# Shaping a minibinder against a Pseudomonas LuxR family regulator

The target, a LuxR family transcriptional regulator from Pseudomonas (possibly one domain of it): MNSKIVSGLWKGHLGKGLAPRELQYVMSAAQGMTAKEIARQFNVAACTVAKRLSSAMFKLGVTRQTALVAEAMRREIIVALPESPNPQGSAGESNDGVLIA

The starting minibinder, 86 residues long: SLDRERREIRRLYRAVRRLQRLARRRAKSSRKRRRIPRIDRQFTAVFPVLRPRARRAKDPEERRRRIEEMLAFLRVYARLFLRLLS

Predicted starting complex, target first:
Amino acid sequence: MNSKIVSGLWKGHLGKGLAPRELQYVMSAAQGMTAKEIARQFNVAACTVAKRLSSAMFKLGVTRQTALVAEAMRREIIVALPESPNPQGSAGESNDGVLIA
Amino acid sequence: SLDRERREIRRLYRAVRRLQRLARRRAKSSRKRRRIPRIDRQFTAVFPVLRPRARRAKDPEERRRRIEEMLAFLRVYARLFLRLLS
């Protein structure tokens, strides 16, 4: 089972307190996506996304979505992927939010 | 080349700040007016955490990685605010 997810410009680490779907949605929220945009991306209802984000907020001990993303970044649950001048590191990884080990 | 990267970090940081202010002033919808402060709070809470990591890096490869993380972070937030201007 892969311990990380790559989505766009973000890398997310599984096993650091968020369930896989919660992590995926937090990573999308970190890119500024609304719950409706996230729901469309994952083909689910917006209320499902909101529920998952609320669960993530409870798990990380925060009360606002803005604090959720910041806390996830602070704990390095999600990190911004650098634009590396080393193409070997970038060329070998998926950018679609699912990694296959 | 570390000096060039430090200058680029400063330049991008200033660009992010400028784009945030412009996006806030030009936001036409209530959604954008709420979303811009949310994204700004994320940025201002996290960037100070990232900045000292490069200074505290124990070897040149870790330092390079931390600088690249800051640049990536700044570029993502510049793009987010730029999209909100349209």

Binder helix 2 runs from target G32 and E37 across T66, V69, A70 and M73 to E76, a largely nonpolar track with an acid at either end. Helix 3 covers target L9, W10, Q31, M73, A80 and P82. None of these binders has been made or assayed, so structures and outcomes alike are predictions. Each mutant is built from, and compared with, the template, meaning the best design so far.

## Helix 2 at target Q31 to E37

I39L brings a large predicted gain and becomes the template. Isoleucine only grazes target G32, whereas leucine settles against both Q31 and G32. The pose shifts, and binder Y77 reaches target M73. Moving the branch one carbon outward probably suits the shape of this surface.

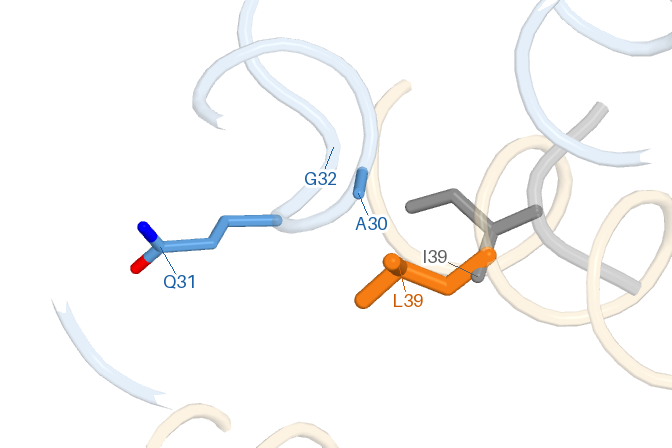
I39L beside target A30, Q31 and G32, with the old side chain gray, the new one orange and target residues blue. Throughout, dashed lines are the polar contacts of just the one model drawn; the text goes by what most predictions agree on, which may be fewer bonds.

R35S lowers predicted affinity. Arginine lies along target G32 and M33, hydrogen-bonds to the G32 backbone and forms a salt bridge with E37. Serine, short and neutral, keeps only a glancing contact with G32.

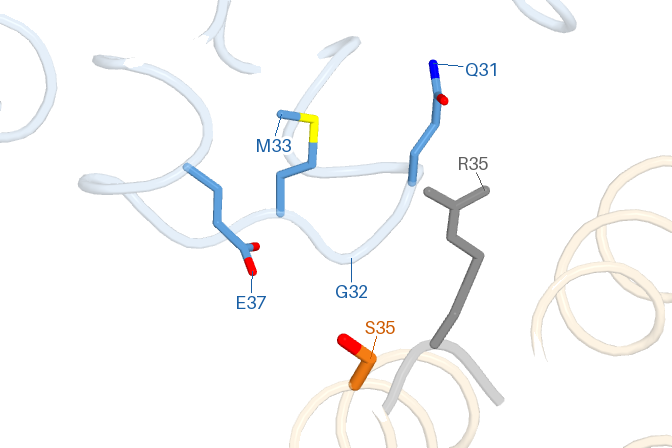
R35S with target G32, M33 and E37.

With R35F, the predicted loss is large. Phenylalanine can make neither of arginine's polar bonds, and in a shifted pose it meets target L99 instead. Binder R38 picks up target E37, but binder L39 and V46 lose target G32 and M73, respectively. Bulk alone seems no substitute for arginine.

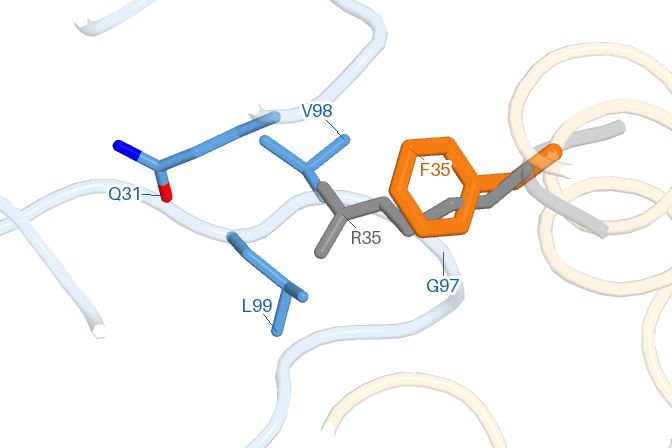
R35F with target Q31, V98 and L99, the old binder laid onto the new pose.

## Helix 3 and its neighbours on helix 2

Together, L39I, F73Y and R83Q give a predicted loss. Binder Y73 keeps target M73 and adds W10, A80 and a hydrogen bond to the I78 backbone. However, I39 gives up target Q31, and Q83 loses arginine's faint contacts with target L9 and Q31. Undoing I39L is a plausible cause, though this mutant does not separate the changes.

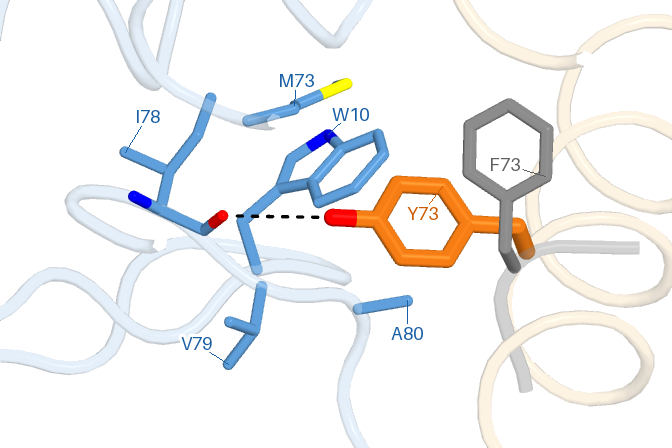
F73Y among target W10, M73, I78 and A80.

Predicted affinity is far lower for R35K, L39M and R79Y combined. The binder adopts a different pose: K35 sits near the like charge of target R74 instead of pairing with E37, and M39 has no steady partner. Position 79 moves from the fringe of target L9 and E83 onto A67 and A70. With so much rearranged, no single change can be blamed.

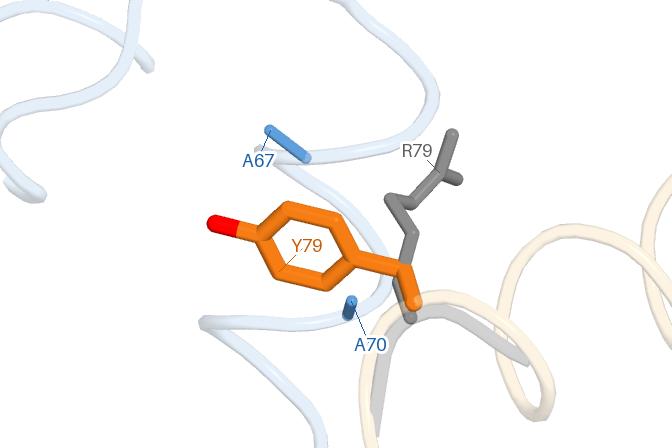
R79Y with target A67 and A70, the old binder laid onto the new pose.

A72F produces a large predicted loss. Alanine's methyl group rests against target A80, and with a ring in its place the binder can no longer be positioned reliably. The likely trouble is lack of room.

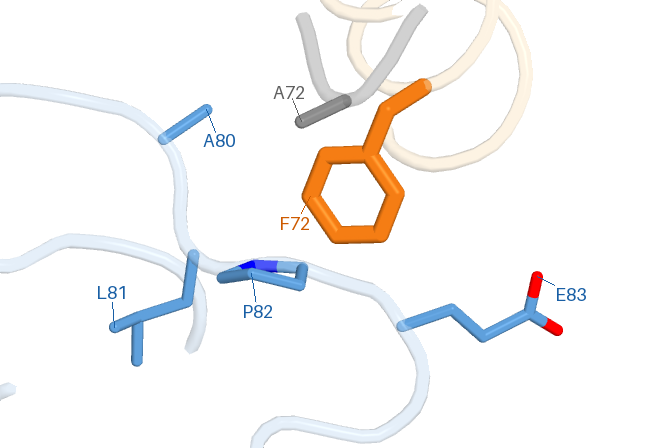
A72F near target A80, L81, P82 and E83.

A72L is also a predicted loss, though a smaller one. Leucine contacts target P82 rather than A80, while binder Q42 and Y77 come off target T66 and M73, respectively. Both results at position 72 suggest that extra bulk disturbs the seating of the helices.

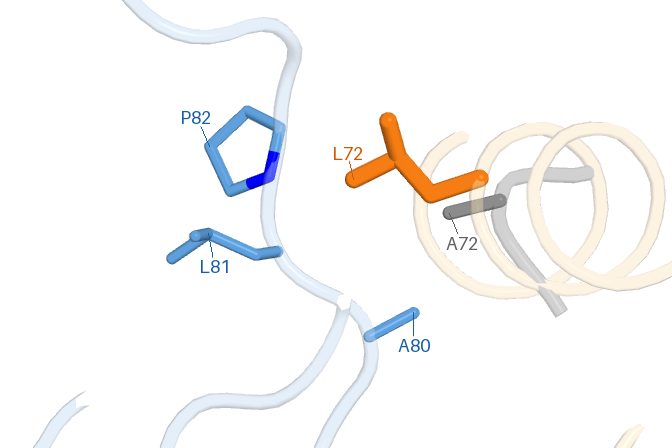
A72L near target A80, L81 and P82.

## Around the target's T66 to R74 helix

The mutant carrying A45T, V46I and R53A has lower predicted affinity. T45 now meets target T66, and I46 adds target V69 to valine's contacts with A70 and M73. A53, however, loses both the salt bridge to target E76 and the hydrogen bond to the R74 backbone, and binder R35 loses its bond to target G32. The added packing may not repay those polar losses.

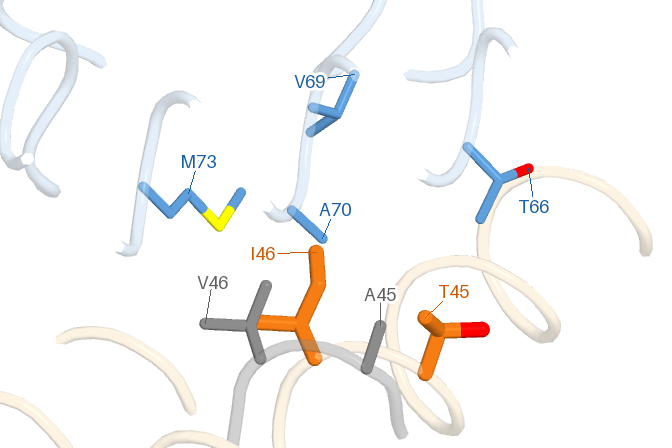
V46I and A45T facing target T66, V69, A70 and M73.

R41K, Y77H and L80E together cause a large predicted loss. No dependable binding mode emerges. In the template, R41 only brushes target T66, but Y77 covers target W10 and M73, and L80 lies against target L9 and Q31. A more polar ring and a carboxylate probably suit that largely hydrophobic patch poorly.

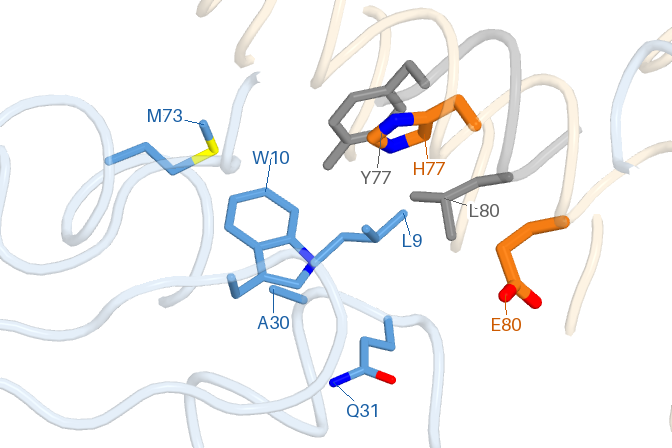
L80E and Y77H with target L9, W10, Q31 and M73.

R31V leaves predicted affinity about the same, and the template keeps its arginine. A salt bridge to target E37 gives way to a marginal contact. That bridge appears dispensable, perhaps because binder R35 already pairs with the same acid.

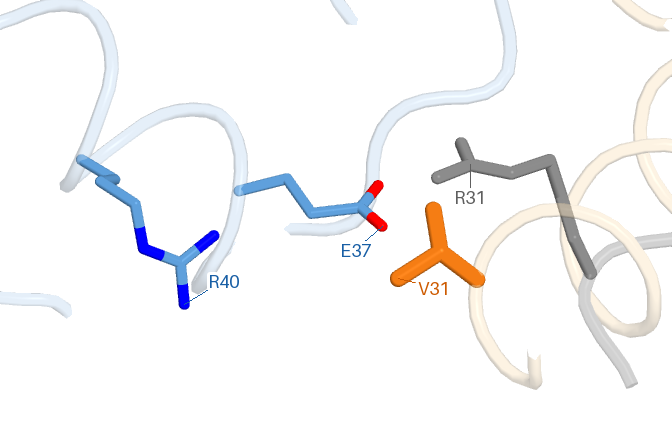
R31V beside target E37 and R40.

Combining R41P, V46A and R53Y sends predicted affinity far lower. The binder's placement becomes uncertain, so only the old contacts can guide us. Proline may distort helix 2, alanine offers target A70 and M73 less surface than valine, and tyrosine cannot replace the salt bridge to target E76. Any of these could contribute.

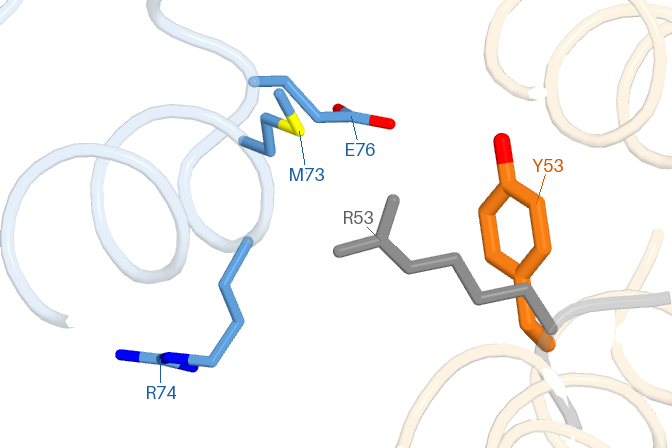
R53Y with target M73, R74 and E76, the mutant laid onto the template's pose.

Q42L yields a predicted gain and joins I39L in the template. Glutamine's hydrogen bond to the target A30 backbone goes, but leucine keeps the contacts with T66 and V69, whose methyl groups plausibly favor a nonpolar neighbour. Elsewhere, binder R38 gains target T34 and a salt bridge to E37, and binder F73 reaches target W10, although Y77 slips off target M73.

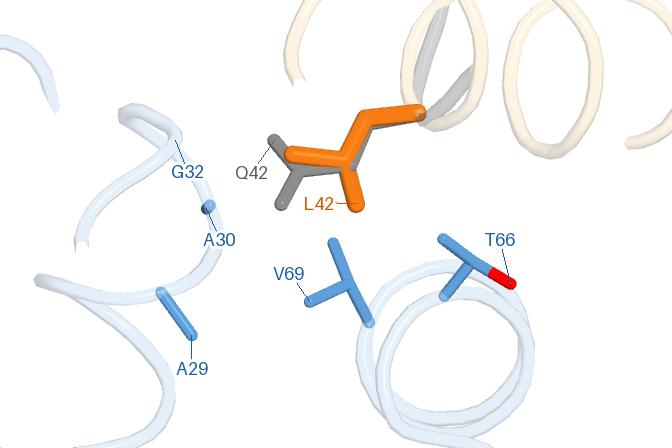
Q42L with target A30, T66 and V69, the old binder laid onto the new pose.

A large predicted loss follows from A45D. Alanine sits lightly by target T66 and A70, and aspartate actually adds a hydrogen bond to T66. Yet binder R41 ends up near the like charge of target R64, and binder R53 and R75 lose their salt bridges to target E76 and E83. The new bond probably cannot cover those losses and the cost of partly desolvating a carboxylate.

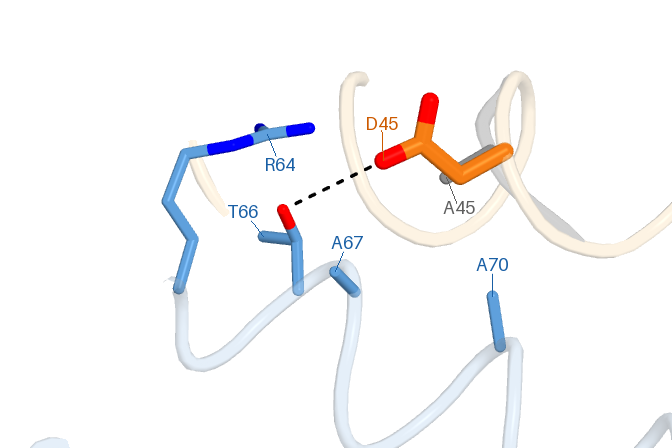
A45D facing target R64, T66, A67 and A70.

## Along helix 3, by target L9, W10 and M73

M70L, F73V and L80Y together raise predicted affinity, and all three enter the template. Where L80 contacts only target Q31, Y80 also reaches L9 and hydrogen-bonds to W10. The smaller V73 retains target W10 and M73, while binder position 70 has no steady target contact before or after. Helix 2 gains packing too, with A45, V49 and L50 meeting target T66, A70 and M73, respectively, though binder A72 leaves target A80. Tyrosine is an attractive explanation, but the credit belongs to the set.

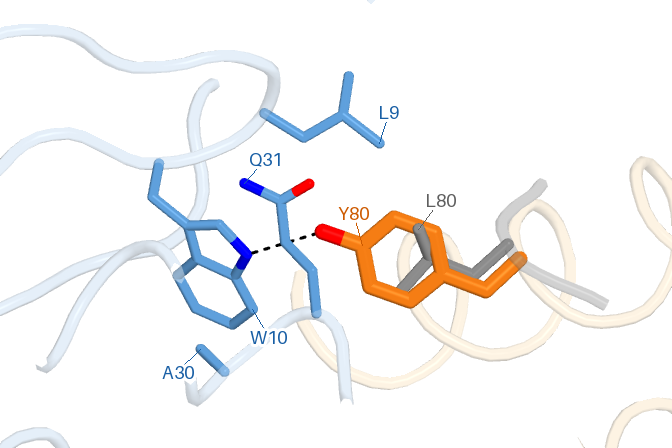
L80Y with target L9, W10, A30 and Q31.

E69L makes predicted affinity much lower. Glutamate sits close to target E76, so removing it might seem to relieve a repulsion. Leucine, though, hardly reaches target M73, binder R53 loses its hold on target R74 and E76, and binder R66 comes near the positive R74. The glutamate may help to organize and neutralize the surrounding arginines.

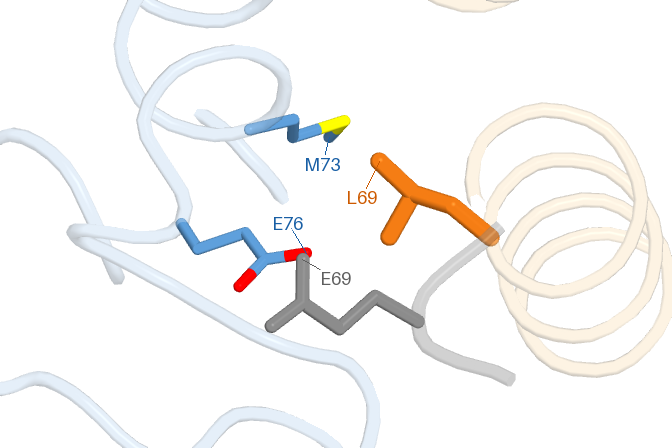
E69L near target M73 and E76.

V76T makes essentially no difference to predicted affinity, so valine stays. Threonine has nearly the same branched shape and keeps the contacts with target L9 and W10. Shape seems to matter more here than strict hydrophobicity.

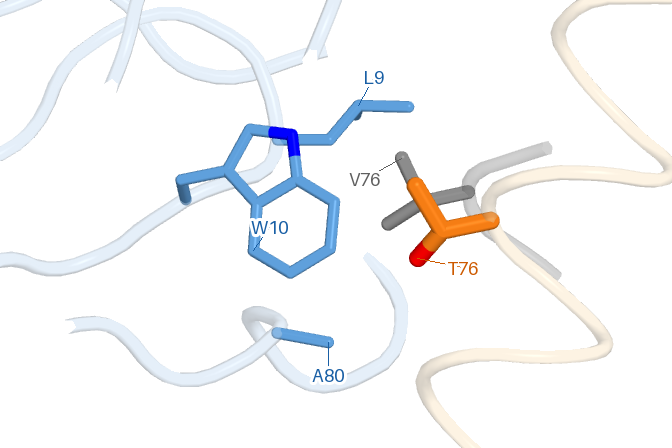
V76T with target L9, W10 and A80.

For L85R, the result is a large predicted loss. Leucine has no steady contact with the target, and the mutant finds no convincing placement, so the contacts do not explain it. An effect on the binder's own fold is possible.

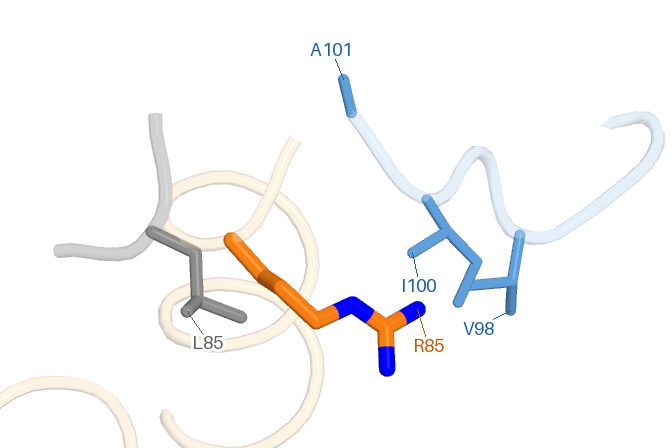
L85R with target V98, I100 and A101, the mutant laid onto the template's pose.

## The interface as a whole

The best design carries I39L, Q42L, M70L, F73V and L80Y. Its interface is modelled with confidence, and its predicted affinity is far higher than that of the start.

Its sequence: SLDRERREIRRLYRAVRRLQRLARRRAKSSRKRRRIPRLDRLFTAVFPVLRPRARRAKDPEERRRRIEELLAVLRVYARYFLRLLS

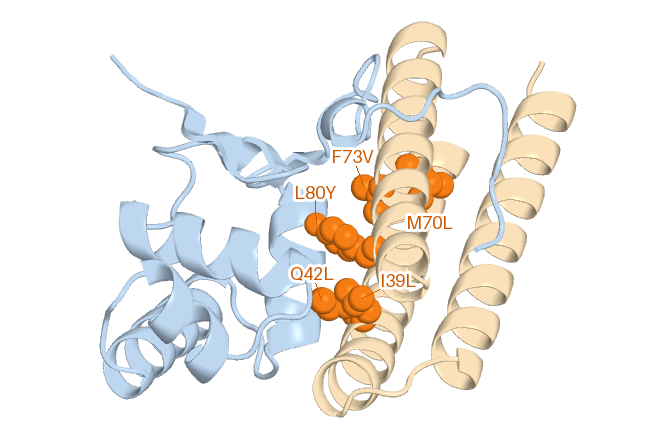
The final complex, with the target pale blue, the binder pale orange and side chains that differ from the start as orange spheres.

The predictions favor a nonpolar stripe on binder helix 2: leucine at 39 against target Q31, leucine at 42 against target A30, T66 and V69, and then A45, V46, V49 and L50 along the target's T66 to R74 helix. On helix 3, they favor V73, Y77 and Y80 around target W10, with valine or threonine at 76. Both tyrosines combine packing with a hydrogen bond, Y77 to the target A30 backbone and Y80 to W10, though neither is examined alone.

Binder arginines are favored at both ends of the site. R53 pairs with target E76, while R35 and R38 meet target G32, with R38 supplying the backbone hydrogen bond and the E37 salt bridge in the final complex. The predictions argue against serine or phenylalanine at binder position 35, bulk at 72 and aspartate at 45. They also favor keeping E69 and L85, whose value is not apparent from their target contacts.